A minibinder on the helical surface of a TetR family protein

The surface this binder covers is built mostly from helices, with leucines, alanines and an isoleucine lying among aspartates and glutamates. It belongs to a tetracycline repressor TetR C-terminal domain-containing protein from Micrococcales.

Target sequence: MARPRVPILSPEKICLAALDQIDRKGDFSIPVLAKELGVSASSMYHHVHGRAGIVNGIRSLISTELSLAIGLEDATDEDLAALAAMSWQDQVRRWSKDYTSALAKHPLALPIMVQEPVSDEETLDVYEAIAITFRSVGFTDEQALVAIAVLEGLTFGRVVDAASPPIPWSADPVAHPVLHGVTTSLEPSRRLELAFHFGLEAVITRLESVLEANARG

Starting binder sequence: SLIEEAVSELVKLKPGPVSKRKLKFLRHVFYIFLDAYIEKYGSIEGVSVEELLEEYKKLYVLR

Predicted complex (target, then binder):
């Protein structure tokens, strides 16, 4: 089969190529993308609105993958009712774990993604879903905002930690003996899992106390 | 159905065209609301779509 001399270009193809470049190199650039895609930079701008447009498109791709992975797009009304009947704590656990898993597939994208405000519909819907969960059970707007911010930080920290060196603190056993002993007490994968679980459950426990206080008045 | 009617009204609150994905999302959101409503009030028996949507709007829209 002959290769096309000018490939059919789309926002999705551009963003997939950018994401692949990030996964390989830790960043992307429009000139390199244009060269790899066999098009001019001018042709790129017909489809995307600069770096910010590409970053938001990458978020959309990751968030769409999350939606498909959790089966929402194929969910029946029975499935949706079952999801809604989960405790808000289990909805938070599901949200946090699924979002972590989606981002962990592209750990080098996270530093790129945080450079631009979230404006893609797909990612905003991920956040809207958990916001509605919080409001539906009695959290105020302010409490929901703080909860989402804390959960986002926990999720991002888990992803960053997983992409970091296995032993993140190079503690000398003589100069920093306590930290050295602490750091070597667990295998890195066990630390990652236990730390995420500990943090998530602590946030949920604190949120339970906040909700109880709201009910009292 | 009650869900179809409620989602149809919720679509009217959103600007622009609504994709199949967004419709599914709105259905999901409304189920979350219904579950919370039943927890708070015990049942939706005899409650009109209009009454449910008024409560929905108070919680999520009219802020």
């Amino acid at each position: 089969m002959a290769r096309p001399r000018v490939p059919i270009l789309s926002p999705e193809k551009i963003c997939l190529a950018a994401l692949d470049q990030i996964d390989r190199k830790g960043d992307f650039s429009i000139p390199v993308l244009a060269k790899e895609l066999g098009v001019s930079a001018s042709s790129m701008y017909h489809h995307v609105h600069g770096r910010a447009g590409i970053v938001n498109g990458i978020r959309s791709l990751i968030s769409t993958e999350l939606s498909l992975a959790i089966g929402l797009e194929d969910a029946t009304d029975e499935d949706l009712a079952a999801l809604a009947a989960m405790s808000w704590q289990d909805q938070v656990r599901r949200w946090s774990k699924d979002y972590t898993s989606a981002l962990a597939k592209h750990p080098l994208a996270l530093p790129i993604m945080v450079q631009e405000p979230v404006s893609d519909e797909e990612t905003l819907d991920v956040y809207e879903a958990i916001a509605i969960t919080f409001r539906s059970v009695g959290f105020t707007d302010e409490q929901a905002l703080v909860a989402i911010a804390v959960l986002e930080g926990l999720t991002f920290g888990r992803v960053v930690d997983a992409a970091s060196p296995p032993i993140p603190w190079s503690a000398d056993p003589v100069a920093h003996p306590v930290l050295h002993g602490v750091t070597t007490s667990l295998e890195p994968s066990r630390r990652l899992e236990l730390a995420f679980h500990f943090g998530l459950e602590a946030v949920i426990t604190r949120l339970e106390s906040v909700l109880e206080a709201n009910a009292r008045g | 159905s009650l869900i179809e009617e409620a989602v149809s009204e919720l679509v009217k609150l959103k600007p622009g065209p609504v994709s199949k994905r967004k419709l599914k999302f709105l259905r999901h959101v409304f189920y979350i609301f219904l579950d919370a409503y039943i927890e708070k009030y015990g049942s939706i028996e005899g409650v009109s779509v209009e009454e449910l949507l008024e409560e929905y709007k108070k919680l999520y829209v009219l802020r």

The binder has 63 residues in three helices, and every residue named here with a higher number is the target's. Its second helix makes most of the interface, with Tyr60 on the third helix and the terminal Arg63 alongside. All structures and outcomes come from computational prediction, with no experiment behind them. Each mutant is built on and compared with the reference, the best design so far.

We begin with His28 to Phe and Asp35 to Asn, both on the second helix. The mutant ranks higher and becomes the reference. Phe28 keeps the histidine's contacts with target Leu72 and Leu83 and trades Leu80 for Ala84, while Asn35 hydrogen bonds to the backbone of Ala84, which the aspartate only rested against. A nonpolar ring plausibly suits this leucine-rich patch, but either replacement could be responsible.

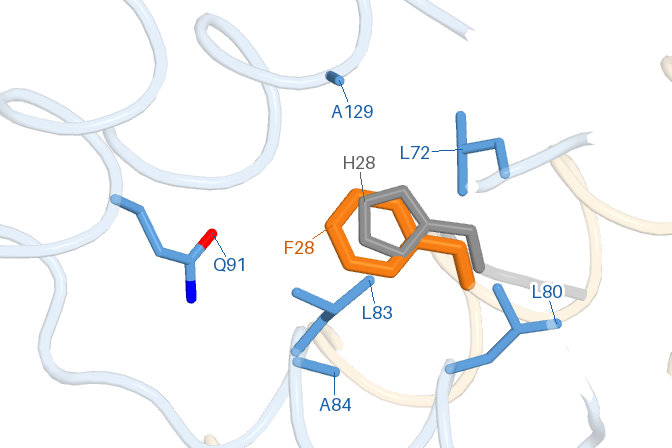
His28 to Phe, with the old side chain gray, the new one orange, and target residues including Leu72, Leu80, Leu83 and Ala84 blue. These views use one predicted model apiece and draw its polar contacts as dashes; a bond that most other predictions lack is treated as absent in the text.

Ile32 to Tyr and Ala36 to Gly, on the second helix, come with Arg63 to Leu, and predicted affinity is far lower. Tyr32 reaches beyond target Ala84 and Thr133 to Gln91, Ile132 and Ser136, but Gly36 loses Ser136 and Leu63 gives up the salt bridge to Asp141. A crowded ring, a more flexible helix or the missing charge could each contribute.

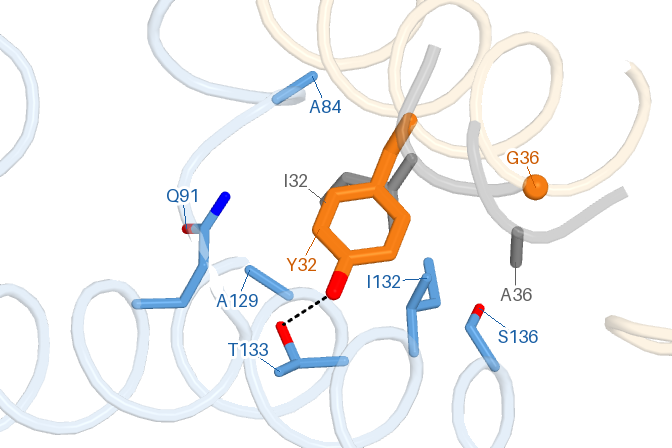
Ile32 to Tyr and Ala36 to Gly, near target Ala84, Gln91, Ile132, Thr133 and Ser136.

Ala6 to Gly with Val29 to Ile outperforms the reference in silico, and both are kept. Position 6, on the first helix, has no stable target contact either way. Position 29 lies against target Ile132 before and after, and binder Ile32 now touches that residue too. The larger side chain may fill this nonpolar spot better, though its effect is not isolated.

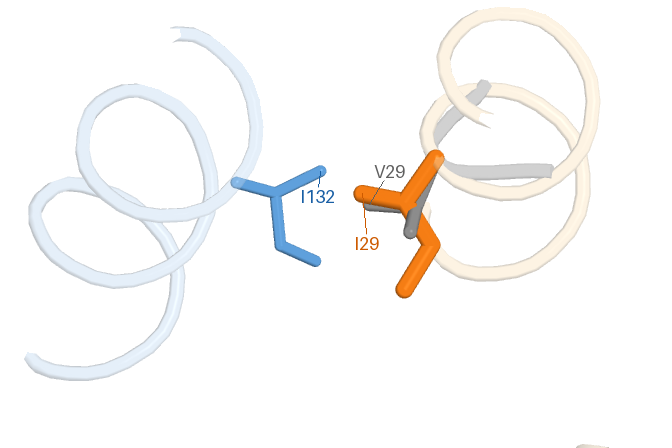
Val29 to Ile beside target Ile132.

With Phe25 to Tyr and Tyr60 to Asn, the mutant ranks lower. Phe25 spans target Asp125, Glu128 and Ala129, whereas the tyrosine keeps only Asp125, adding a hydrogen bond to its backbone. Tyr60 covers target Ile132, Arg135 and Ser136, while the short asparagine just grazes Arg135. Lost packing at either site probably outweighs the new bond.

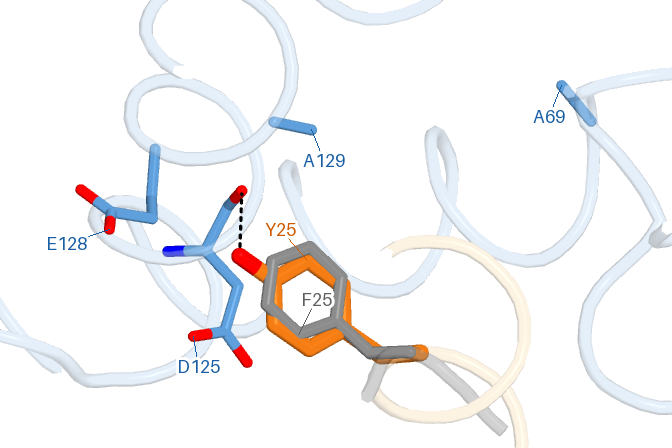
Phe25 to Tyr, with target Asp125, Glu128 and Ala129.

Arg21 to Phe, near the start of the second helix, is predicted to be strongly deleterious. The arginine lies against target Glu122, whereas the ring leaves it and only brushes Glu73. Binder Lys14 gains a salt bridge to Asp125, but Lys24, Phe25 and Tyr31 lose contacts. This acidic region seems to prefer a flexible, positive side chain.

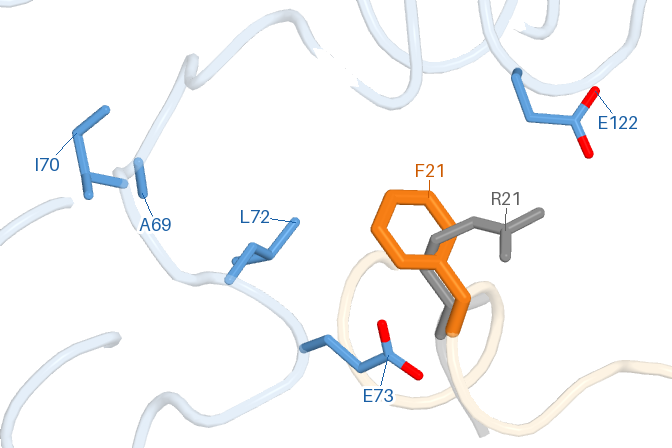
Arg21 to Phe, with target Leu72, Glu73 and Glu122.

Leu23 to Asp, also on the second helix, gives higher predicted affinity and is carried forward. Neither side chain makes a lasting contact with the target. Elsewhere, binder Lys22 settles against target Asp125 and Tyr31 loses its hydrogen bond to Asp77. These shifts do not readily explain the gain.

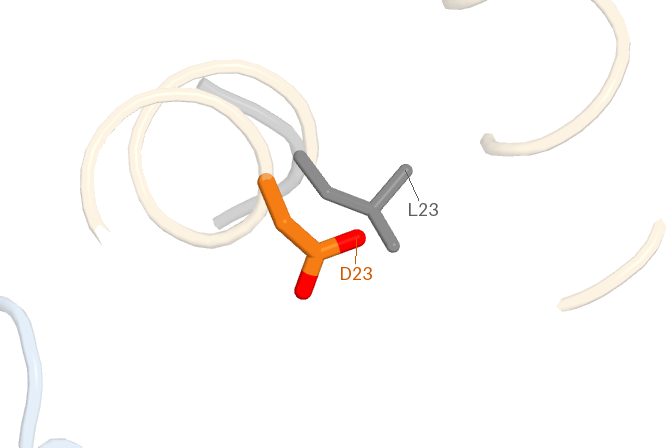
Leu23 to Asp, with no target residue near enough to draw.

Next is Arg27 to Trp, midway along the second helix, which ranks far lower. The arginine forms a salt bridge with target Asp77 while lying against Leu80. Tryptophan touches both but cannot pair with the charge, and binder Tyr31 also loses contact with Asp77. The missing ion pair is the likely cost.

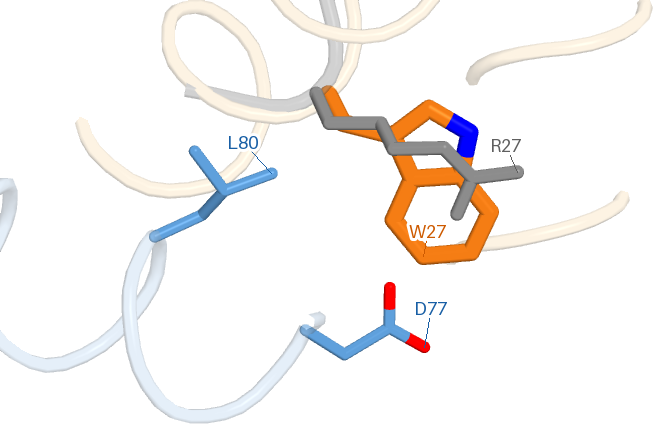
Arg27 to Trp beside target Asp77 and Leu80.

The combination of Lys20 to His, Phe25 to His and Arg27 to Glu underperforms badly in silico. The mutant cannot be placed reliably on the target, so its contacts are unknown. In the reference, Lys20 meets target Glu73, Phe25 covers the patch around Ala129, and Arg27 pairs with Asp77. Removing positive charge and introducing an acid near Asp77 plausibly works against this acidic surface.

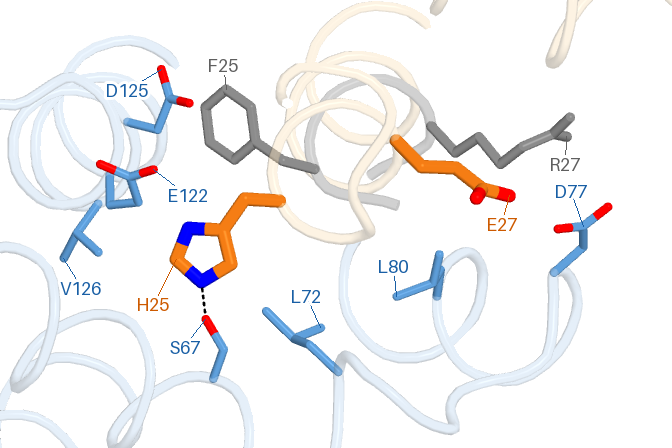
Phe25 to His and Arg27 to Glu, with target Asp77, Leu80, Glu122 and Asp125.

For Arg27 to Tyr, predicted affinity is much lower. Like tryptophan, the tyrosine rests on target Asp77 and Leu80 without a salt bridge, and binder Tyr31 again comes away from Asp77. A polar hydroxyl is apparently no substitute for the charge.

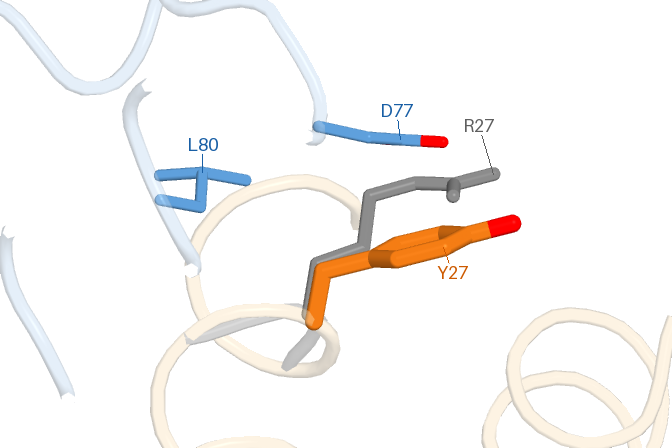
Arg27 to Tyr beside target Asp77 and Leu80.

On the third helix, Tyr60 to Leu ranks lower. The tyrosine lies across target Ile132 and Arg135 and hydrogen bonds to Ser136. Leucine touches Arg135 and Ser136 but loses both Ile132 and the hydrogen bond, suggesting that the ring's reach, its hydroxyl or both are useful.

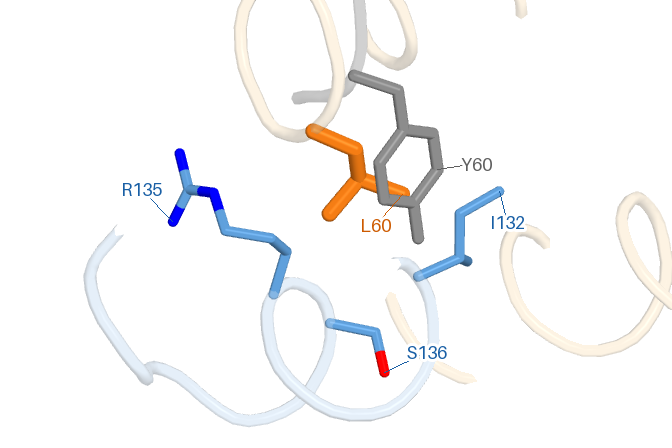
Tyr60 to Leu, with target Ile132, Arg135 and Ser136.

Pairing Lys24 to Trp with Leu59 to Tyr is predicted to be highly deleterious. On the second helix, Lys24 runs along target Leu72, Glu73 and Leu80 and hydrogen bonds to the backbone of Ala75 in a loop. Tryptophan contacts Ile70, Ala75, Leu80 and Leu83 but loses that bond, and binder Tyr60 loses its bond to Ser136. Position 59 only skims Arg135 in either form, so position 24 is the likelier cause.

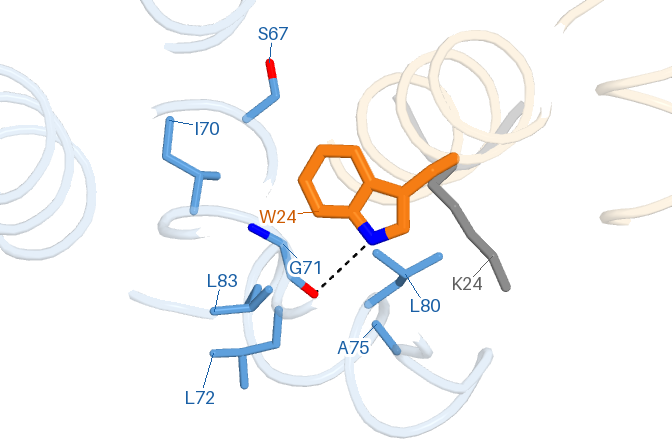
Lys24 to Trp, with target Ile70, Leu72, Ala75, Leu80 and Leu83.

Arg27 to Leu together with Tyr60 to Ile ranks far below the reference. Leu27 touches target Asp77 and Leu80 without the salt bridge, and Ile60 keeps none of the tyrosine's contacts. Binder Lys24 now pairs with Asp77, which evidently does not make up for the losses.

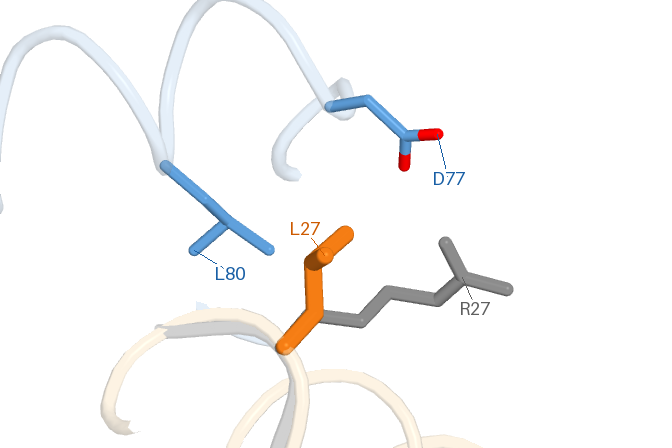
Arg27 to Leu beside target Asp77 and Leu80.

Phe25 to Leu and Tyr31 to Gln, both on the second helix, lower predicted affinity sharply. Leu25 retains target Asp125 but not Glu128 or Ala129. Tyr31 covers Asp77, Leu80 and Ala81, whereas the glutamine sits on Ala81 and Ala84. The rings probably supply a breadth of packing that the smaller side chains lack, though their shares cannot be separated.

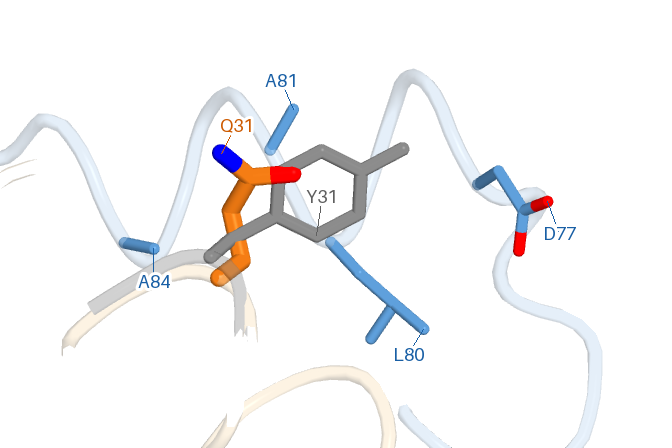
Tyr31 to Gln, with target Asp77, Leu80, Ala81 and Ala84.

Phe25 to Tyr returns, now with Arg63 to Val, and the mutant underperforms in silico. This time Tyr25 keeps the phenylalanine's contacts. Val63 lets go of the target, losing the salt bridge to Asp141 and the packing against Arg135. That points toward the terminal replacement, even though it removes a close approach of like charges, but a cost from the new hydroxyl remains possible.

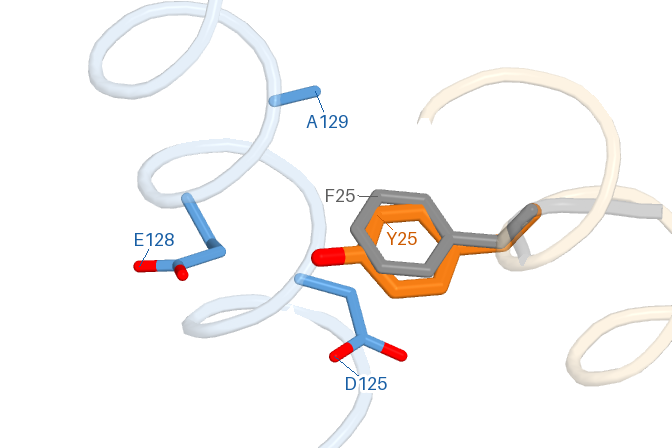
Phe25 to Tyr beside target Asp125, Glu128 and Ala129.

A mutant carrying Arg21 to Val and Leu59 to Ile ranks lower. In this reference, Arg21 touches target Ser67, Glu73 and Glu122 and forms a salt bridge with Asp125, while valine reaches only Leu68 and Glu73. Ile59 drops a marginal contact with Arg135, and binder Tyr60 loses its bond to Ser136. The lost charge at position 21 is again a plausible cause.

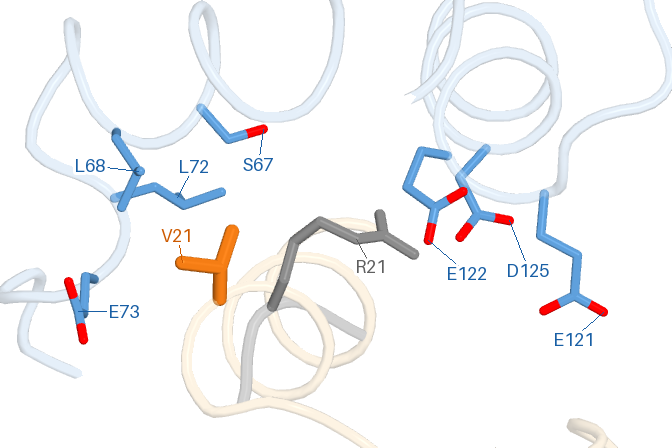
Arg21 to Val, with target Ser67, Leu68, Glu73, Glu122 and Asp125.

With Arg21 to Tyr and Arg63 to Ile, predicted affinity is far lower. Tyr21 lies on target Ser67, Leu72 and Glu73 but loses Glu122 and Asp125, and Ile63 has no stable contact. Binder Lys20 and Lys24 also lose packing. Giving up the salt bridges to Asp125 and Asp141 together probably accounts for much of the drop.

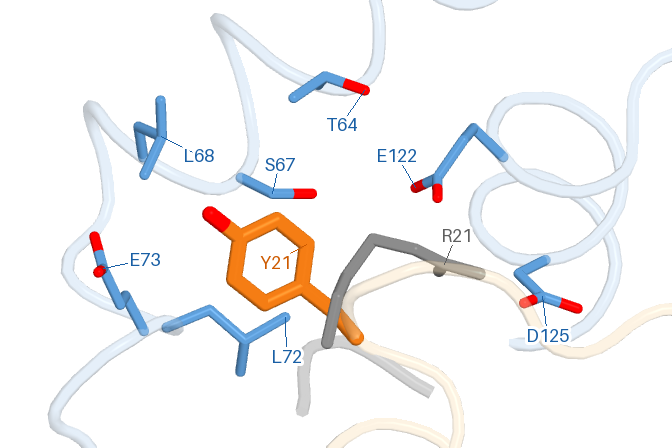
Arg21 to Tyr, with target Ser67, Leu72, Glu73, Glu122 and Asp125.

On the first helix, Glu4 to Lys, Gly6 to Ile and Pro15 to Ala are together predicted to be beneficial, and the mutant becomes the reference. Glu4 holds a negative charge near target Asp77, and the lysine rests against that residue instead, presumably relieving repulsion. Positions 6 and 15 make no consistent target contact, though replacing glycine and proline may steady the helix. No single replacement can take the credit.

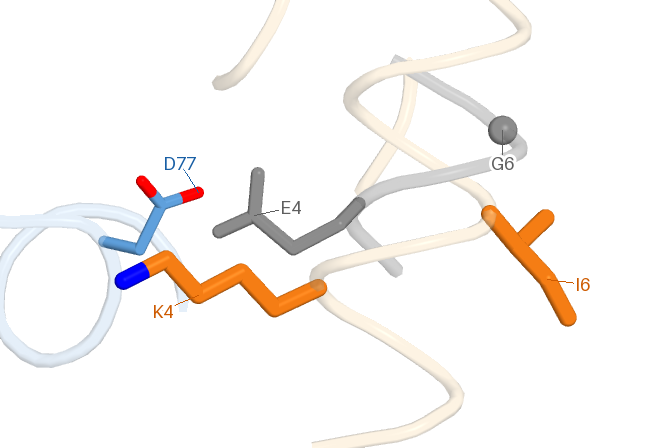
Glu4 to Lys and Gly6 to Ile, with target Asp77 and the old binder laid onto the new pose.

Arg27 to Asn ranks far lower. The short, neutral amide hardly reaches target Asp77 and Leu80, so the salt bridge and most of the local packing go. Binder Tyr60 also slips off Ile132 and Arg135. As with the other replacements here, the result suggests a need for a long, positive side chain.

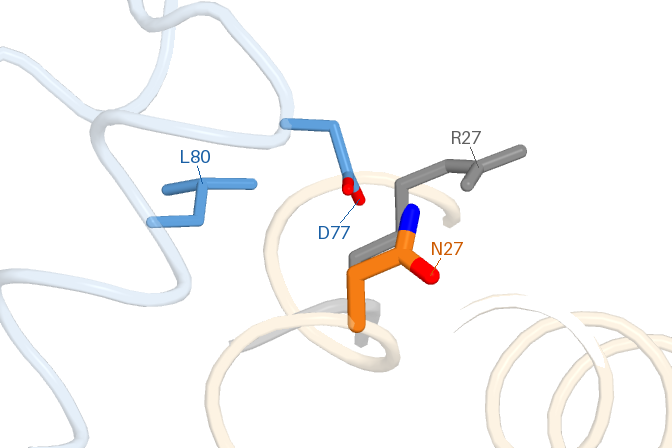
Arg27 to Asn beside target Asp77 and Leu80.

The best design overall therefore carries Glu4 to Lys, Ala6 to Ile (by way of Gly), Pro15 to Ala, Leu23 to Asp, His28 to Phe, Val29 to Ile and Asp35 to Asn. It ranks far higher than the starting binder, and its interface is predicted with confidence.

Final binder sequence: SLIKEIVSELVKLKAGPVSKRKDKFLRFIFYIFLNAYIEKYGSIEGVSVEELLEEYKKLYVLR

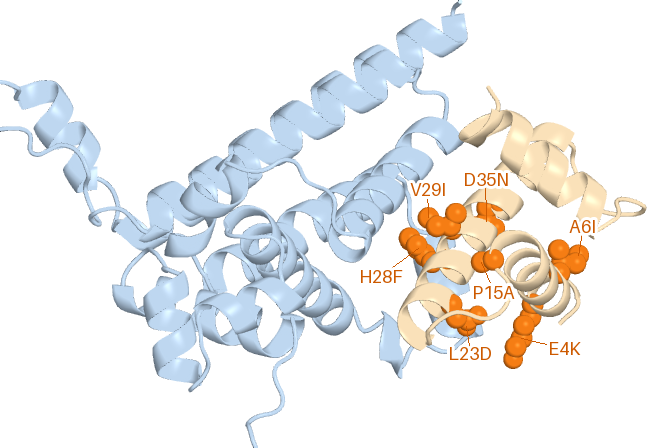
The whole final complex, with the target pale blue, the binder pale orange, and side chains that differ from the start as orange spheres.

What the predictions favor on this target is a helix with a nonpolar face bordered by long, positive side chains. The clearest cases are binder Arg27, paired with target Asp77, and Arg21, beside Glu122 and Asp125. Combined replacements also support Lys24 at the Ala75 backbone and Arg63 at Asp141. Lys22 pairs with Glu121 and Asp125 in the model, though it is never varied.

For packing, the favored binder has Phe25 over target Ala129 and its neighbors, Phe28 on Leu83 and Ala84, Ile29 on Ile132, Tyr31 across Asp77, Leu80 and Ala81, and Tyr60 on Ile132 and Arg135. Ile32 and Ala36 extend that face, and Asn35 bonds to the Ala84 backbone. Of these, only Tyr60 is tested alone. Positions off the interface can matter too, as Asp23 shows.

The predictions argue against exchanging the interface arginines and lysines for aromatic, aliphatic or short neutral side chains, against shrinking the aromatic contacts, and probably against placing an acid near target Asp77. A bulky ring that preserves packing is not expected to repay the loss of a salt bridge on this surface.